Q: A tryptophan on one strand of ryncolin-2-like, a protein from Littorina saxatilis, has both a leucine and an arginine of a 68-residue minibinder resting against it.

The target sequence is: SCSCHPVQNQPEQTKPEESTPVQNQPTDCVDAQRSNKRSGVVTIYAEEGSSPLQVYCDQDTDGGGWLVFQRRQDGSVNFYRNLVNYQEGFGDVKGEFWLGLDALHLLTSIQRYELRVDVMVFNGTKGYATYNNFTVSDSSDNYRISTGNYTGEKA

The binder starts as: MRRARDYRRLLGAIEPVPRSEVAEIRLLLRPSRSGRPPRARSSSPVVRRILARILERLFGEPPRFEDQ

A model of the two together, with the target as the first chain:
Amino acid sequence: SCSCHPVQNQPEQTKPEESTPVQNQPTDCVDAQRSNKRSGVVTIYAEEGSSPLQVYCDQDTDGGGWLVFQRRQDGSVNFYRNLVNYQEGFGDVKGEFWLGLDALHLLTSIQRYELRVDVMVFNGTKGYATYNNFTVSDSSDNYRISTGNYTGEKA
Amino acid sequence: MRRARDYRRLLGAIEPVPRSEVAEIRLLLRPSRSGRPPRARSSSPVVRRILARILERLFGEPPRFEDQ
Repeated sequence: SCSCHPVQNQPEQTKPEESTPVQNQPTDCVDAQRSNKRSGVVTIYAEEGSSPLQVYCDQDTDGGGWLVFQRRQDGSVNFYRNLVNYQEGFGDVKGEFWLGLDALHLLTSIQRYELRVDVMVFNGTKGYATYNNFTVSDSSDNYRISTGNYTGEKA
Repeated sequence: MRRARDYRRLLGAIEPVPRSEVAEIRLLLRPSRSGRPPRARSSSPVVRRILARILERLFGEPPRFEDQ
């Protein structure tokens, strides 16, 4: 009788899992950069037990690894919103948007973040500023923002 | 007696700016490397003025720009 169907033996290896190989759960945009050098929307897993966050990672500017939390460009999104909207976020991460105060608090409470502010005018001229130790507090402290000193000089 | 809501400083940075001057504003985060000082750079007086306004609304004082 048939000694077997050797070619048929391959189908029975039910792959133990159907997820993509290399499971990628980046904790931030720097981590995401290690497996994807392109800017775009990324799901980050900032903290165990918290919901994943959909963020836009800029991998092109100043070495990459930048998580964009607000973009203003054409006025297409109304930014005169109530506190609940600012807590939760609004807009489109591929256009104009605000990420959310609760997300900002989560991110800045679990590791140290540098803040960057970019401006571009219509002739393409750009400028930026960065600050150390950017934090956003939670709702019980009215989402206060703070940074380390803007330093590098004496005042 | 405190300010009503500190998140309003973020609103100041996100209020509309004159469309005749500004094409884009972004606020971004990256995990900090220790020891890096804050910095501000622009070769344009227009951009410096816009950045100064945003940063005054956020933090109460304008940045000090590095020139090249």

What surrounds that tryptophan?

A: It is target W66, covered by binder L28 and R30. They belong to the binder's first strand, which pairs with target strands through backbone hydrogen bonds. A second strand adds more pairing, and two helices cover hydrophobic patches. All structures and outcomes here are computed predictions, plausible but unconfirmed by measurement. Each step is compared with the baseline, the best design so far.

Q: What does V22->I + L29->R do?

A: Computed binding stays about level, so the baseline stands. Binder L29, in the first strand, lies against target F69, Y113, L115 and F134. The pose shifts, and R29 takes up the salt bridges to target D62 and E114 previously made by binder R30, suggesting that the strand slides to accommodate the charge. Loop residue 22 only grazes the target either way.

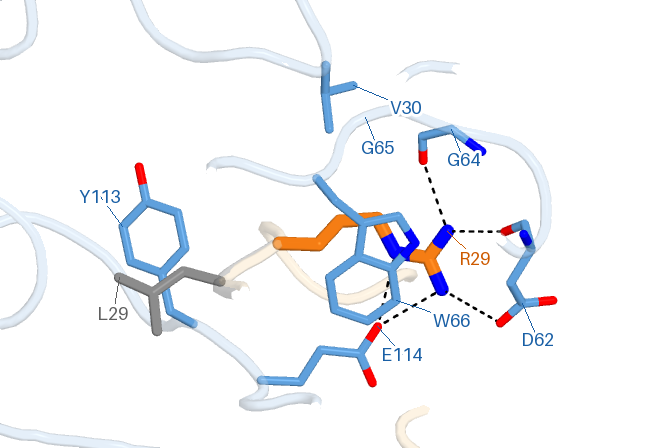
L29->R near target D62, W66 and E114, with the old side chain gray, the new one orange and target residues blue. Throughout, dashed lines are the polar contacts of just the one model drawn; the text follows the consensus of the predictions, so the two can differ.

Q: And V47->N, in the second helix?

A: It is predicted to bind more weakly and is dropped. Binder V47 sits against target V119, V121 and T125 through G127. Asparagine hydrogen-bonds to target T125 and the K126 backbone but loses V119 and G127. The polar bonds probably fail to repay the lost nonpolar packing.

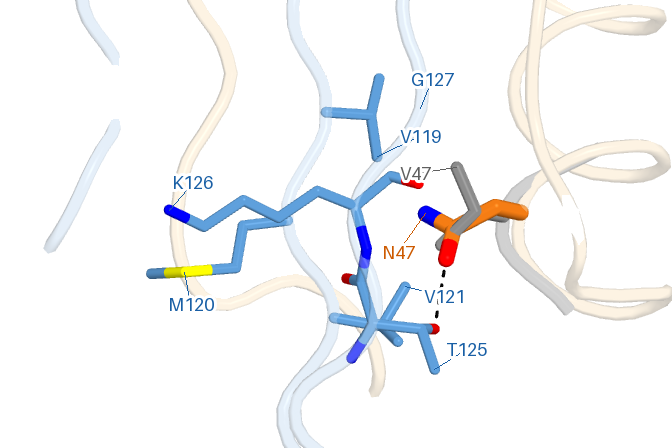
V47->N beside target V119, V121, T125 and K126.

Q: How about R8->L, in the first helix?

A: Predicted binding hardly moves, and R8 stays. The arginine has no steady target partner, and leucine merely brushes target Y86, while binder L10 loses its packing against target W98 and I145.

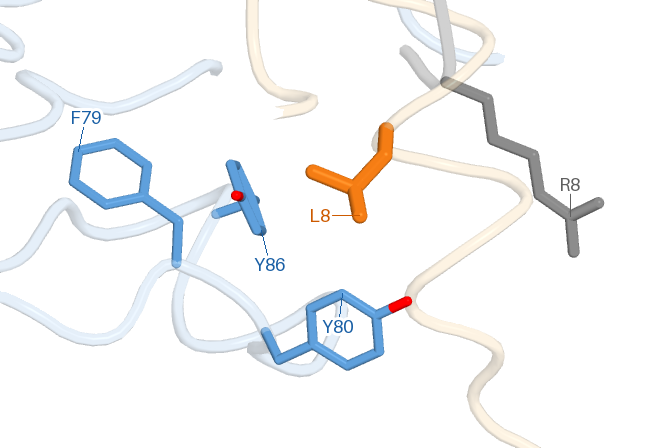
R8->L with target F79, Y80 and Y86.

Q: What comes of V22->Y + L27->D?

A: Computed binding goes down sharply, and the pair is discarded. Binder L27 lies against target F69, Q70 and V117, with backbone hydrogen bonds to F69 and Q70. The binder now adopts a different pose, where D27 has no lasting contact and Y22 meets target V119 and V121. The cost of burying a charge at 27 is a likely cause, though neither substitution is isolated.

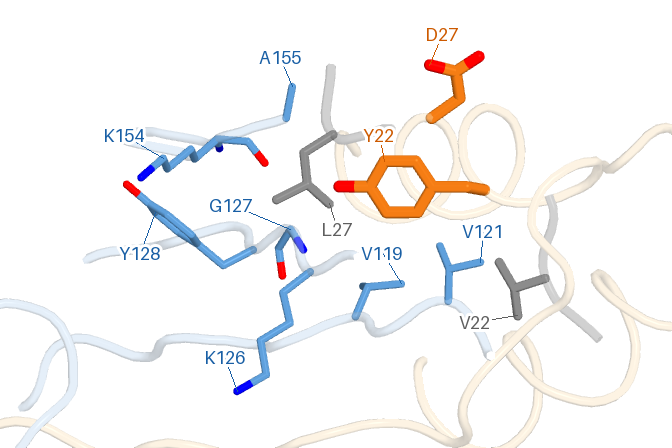
V22->Y + L27->D, with the old binder laid onto the new pose, near target V119, V121 and Y128.

Q: What about L27->Y?

A: This design is predicted to bind more tightly and becomes the baseline. Binder Y27 keeps the same backbone bonds and the same target neighbors, F69, Q70 and V117. A larger aromatic side chain may fill that space better, but the unchanged contacts do not establish why.

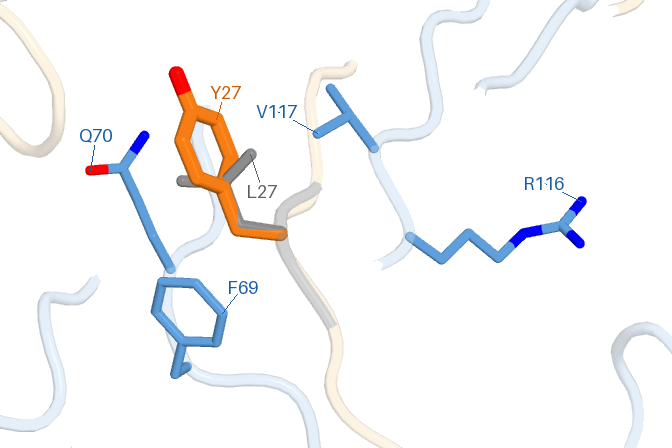
L27->Y among target F69, Q70 and V117.

Q: How does V46->E fare?

A: It makes little difference to computed binding and is not kept. In the second helix, binder V46 skims target V121, whereas glutamate packs against it, presumably through its carbon stem. Elsewhere, binder R19 gains a hydrogen bond to the target Q73 backbone, while binder E21 loses its backbone bond to target F122.

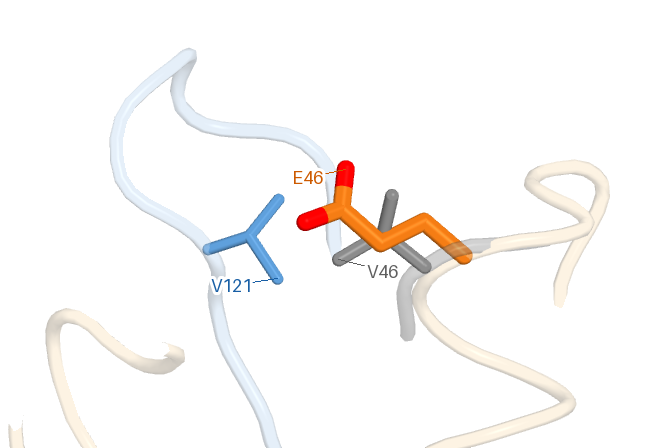
V46->E next to target V121.

Q: And L11->Y + E21->D + P37->T?

A: The modelled interface deteriorates, so none carries forward. Binder Y11, in the first helix, reaches target Y86, which L11 does not steadily touch in this baseline. In the loops, binder D21 keeps the backbone bond to target F122, and T37 rests on target Y150 where proline only grazed target T130. These contacts do not explain the decline.

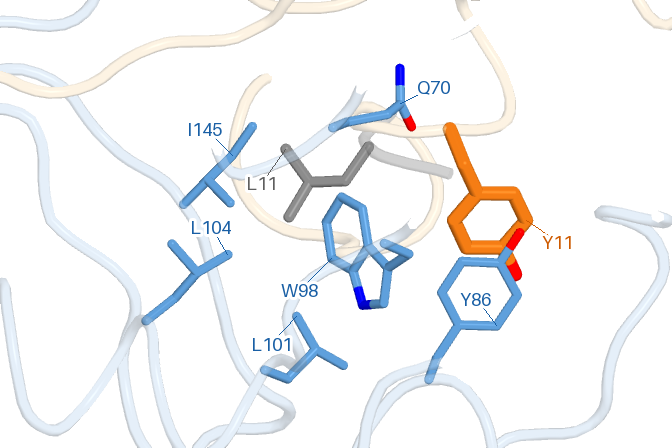
L11->Y with target Y86, W98 and L101.

Q: What happens with L55->S, in the second helix?

A: Binding is predicted to be much the same, and the baseline keeps L55. Serine preserves leucine's contact with target Y131 and adds a hydrogen bond to it, while binder E15 gains a salt bridge to target R72. These may offset the smaller hydrophobic surface.

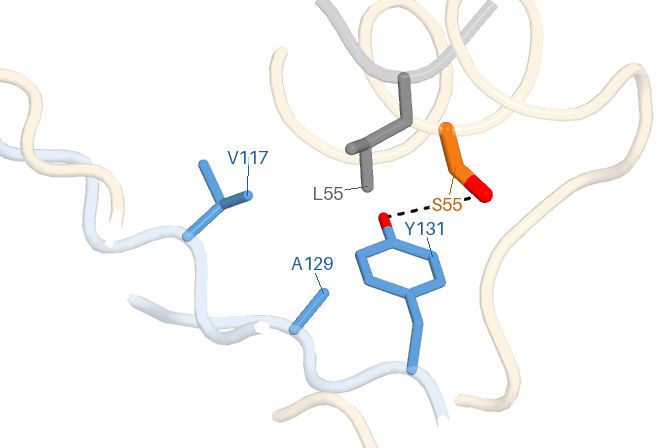
L55->S near target V117, A129 and Y131.

Q: And P38->G, just before the second strand?

A: Computed binding holds steady, so P38 remains. Proline rests on target Y150, which glycine scarcely reaches. New packing of binder R39 on target Y128, and of binder I14 on target F79, may compensate.

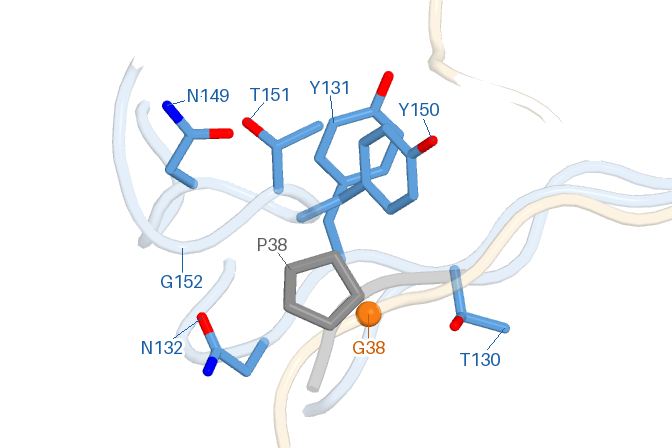
P38->G beside target T130, Y131 and Y150.

Q: What does the step R19->L + S43->D + S44->D give?

A: Computed binding goes up, and all three loop substitutions join the baseline. Binder residue 19 still only brushes the target around D74, residue 43 still has no steady partner, and residue 44 stays against target T125. Binder E24 gains a hydrogen bond to target Q73 as binder E21 loses its backbone bond to target F122. No clear cause emerges, and no single substitution can take the credit.

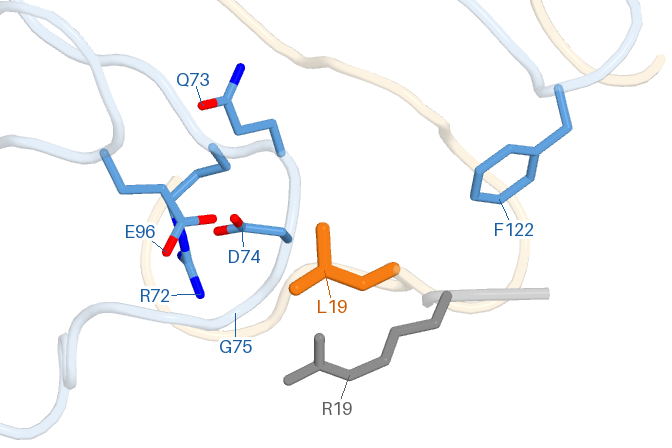
R19->L near target Q73, D74, G75 and F122.

Q: What about L28->F, in the first strand?

A: The predicted binding is essentially unchanged, and the baseline stays as it is. Phenylalanine retains leucine's contacts with target W66, V68 and R116 and extends to D58 and D118. However, binder E24 loses its salt bridge to target R71 and its hydrogen bond to target Q73, perhaps cancelling any gain.

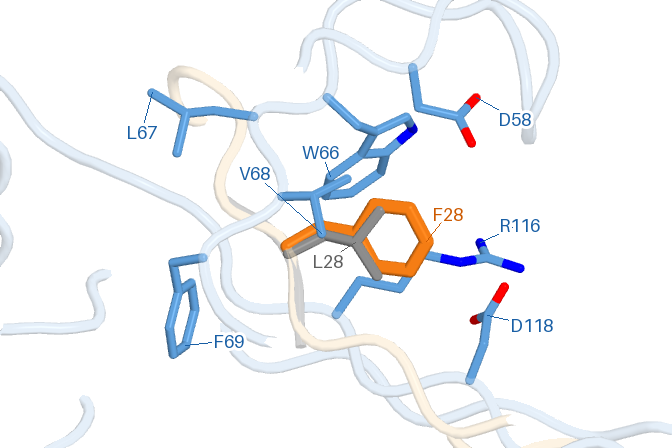
L28->F among target W66, V68, R116 and D118.

Q: And P16->S + L28->F?

A: Together they are predicted to bind better, making a new baseline. Binder F28 again extends to target D58 and D118, while residue 16, in the first helix, has no steady contact before or after. Binder R5 and R26 gain packing on target R144 and R71 respectively, and binder I14 and E15 lose hydrogen bonds to target R72. Since F28 alone changes little, S16 seems to matter, by itself or in combination, possibly by relaxing the backbone.

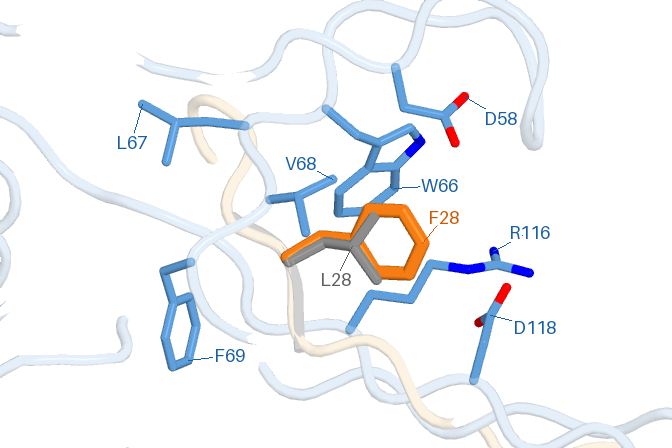
L28->F with target D58, W66, V68 and D118.

Q: How does P38->E + L55->D + L58->N turn out?

A: The modelled interface deteriorates badly, and the set is rejected. Binder residue 38 moves from target Y131 to T130. Binder D55 hydrogen-bonds to target Y131 but loses A129, and binder N58 gives up a faint contact with target L115. As serine is tolerated at 55, losing that leucine seems an insufficient explanation. Added charge, or stripping both leucines from the helix, may be responsible.

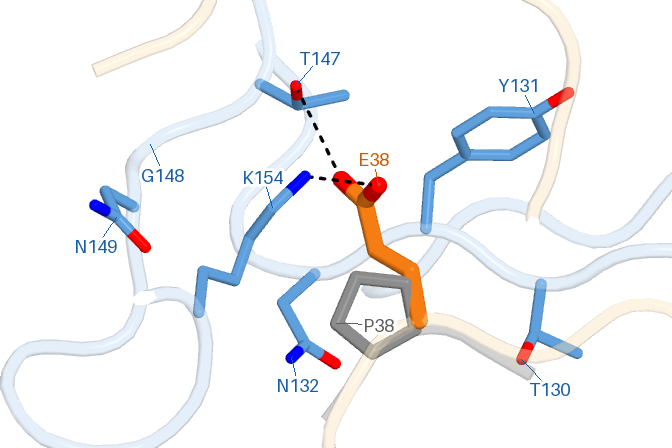
P38->E near target T130, Y131 and N132.

Q: What does R33->Q do?

A: There is no real change in computed binding, so R33 stays. In this binder loop, arginine lightly touches target N132, and glutamine bonds to it through its own backbone, an interaction that needs no particular side chain.

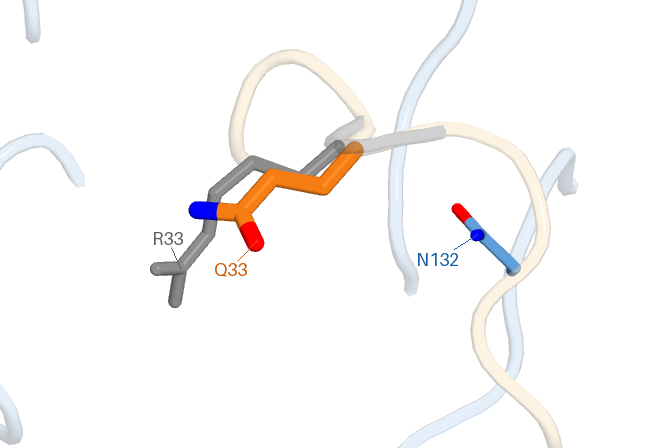
R33->Q beside target N132.

Q: And R5->Y?

A: It is predicted to bind about as well and is not adopted. Binder R5, in the opening loop, lies on target R144 and pairs with the I145 backbone, whereas tyrosine only grazes target N142. Binder Y7 also loses backbone bonds to target N142 and Y143, but binder I14 and V17 gain bonds to target R72, which may balance the loss.

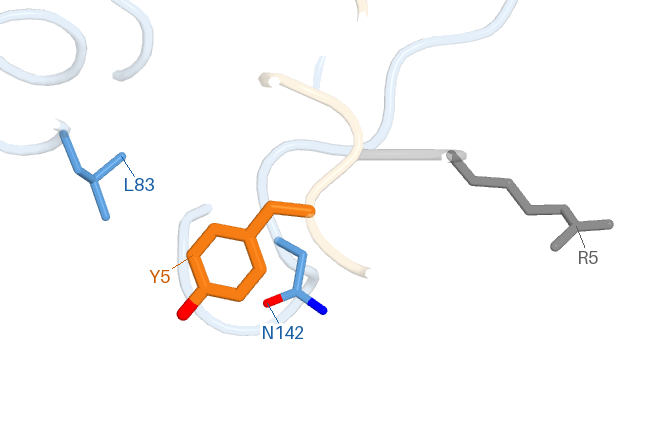
R5->Y, with the old binder laid onto the new pose, near target L83 and N142.

Q: What about G35->Q + D44->L + F59->Y?

A: That design is predicted to bind worse, leaving the baseline in place. Binder Q35 gains a hydrogen bond to target N133, and L44 keeps the contact with target T125. In the second helix, binder F59 nestles among target L115, Y131, F134 and T147, and tyrosine loses F134. Its hydroxyl may suit that largely nonpolar patch poorly, but the other substitutions could contribute.

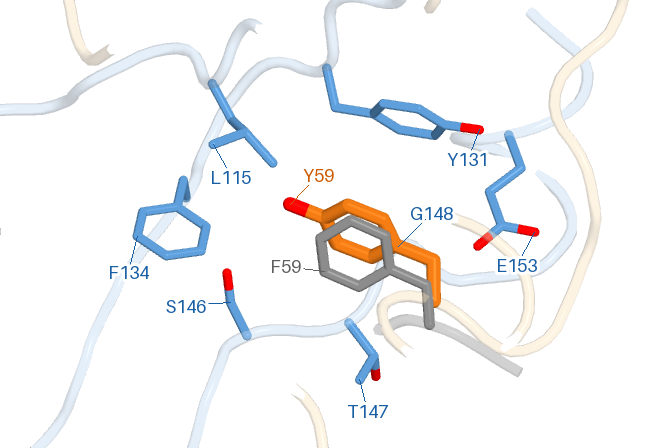
F59->Y among target L115, Y131, F134 and T147.

Q: How does A23->S fare, in the first strand?

A: Computed binding stays roughly where it is, and A23 is retained. Serine keeps the backbone pairing with target M120 and the contact with F122, but trades packing on target M120 and V121 for hydrogen bonds to their backbones, apparently an even exchange.

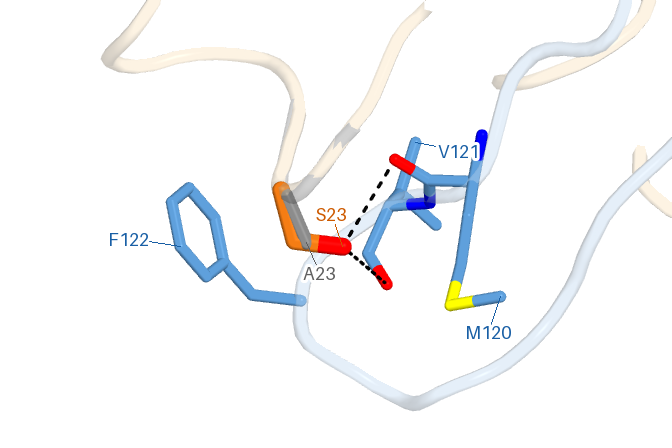
A23->S beside target M120, V121 and F122.

Q: Which design is best overall?

A: The one carrying P16->S + R19->L + L27->Y + L28->F + S43->D + S44->D, which is predicted to bind far better than the start, with a confidently modelled interface.

Its sequence is: MRRARDYRRLLGAIESVPLSEVAEIRYFLRPSRSGRPPRARSDDPVVRRILARILERLFGEPPRFEDQ

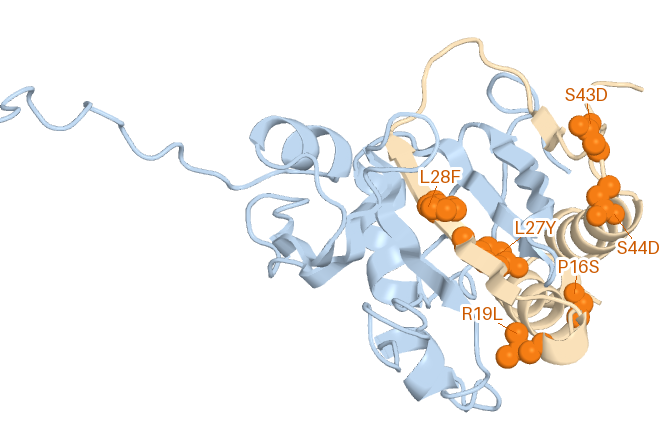
The whole final complex, with the target pale blue, the binder pale orange and side chains that differ from the start as orange spheres.

Q: What does this target want from a binder?

A: The predictions favor a strand, binder residues 23 to 31, that pairs with the target backbone on both sides, supported by binder R39 and R41 pairing with target T130 and Y128. Tyrosine at binder 27, against target F69 and V117, is the only substitution predicted to help when made alone. Leucine or phenylalanine at 28 covers target W66, leucine at 29 fits among target aromatics, and arginines at 26 and 30 meet the target's acidic D58, D118, D62 and E114.

On the helices, the favored design keeps hydrophobic faces: binder Y7, L10 and I14 around target L101 and W98, binder V47 on target V119 and V121, and binder F59 by target F134. Binder S16 is favored together with F28, and L19, D43 and D44 as a group.

The predictions argue against asparagine at binder 47 and, less directly because other substitutions accompany them, against aspartate at 27 or making both 55 and 58 polar. Arginine at 29 may shift the pose, and an extra hydrogen bond alone is no reason to expect tighter binding.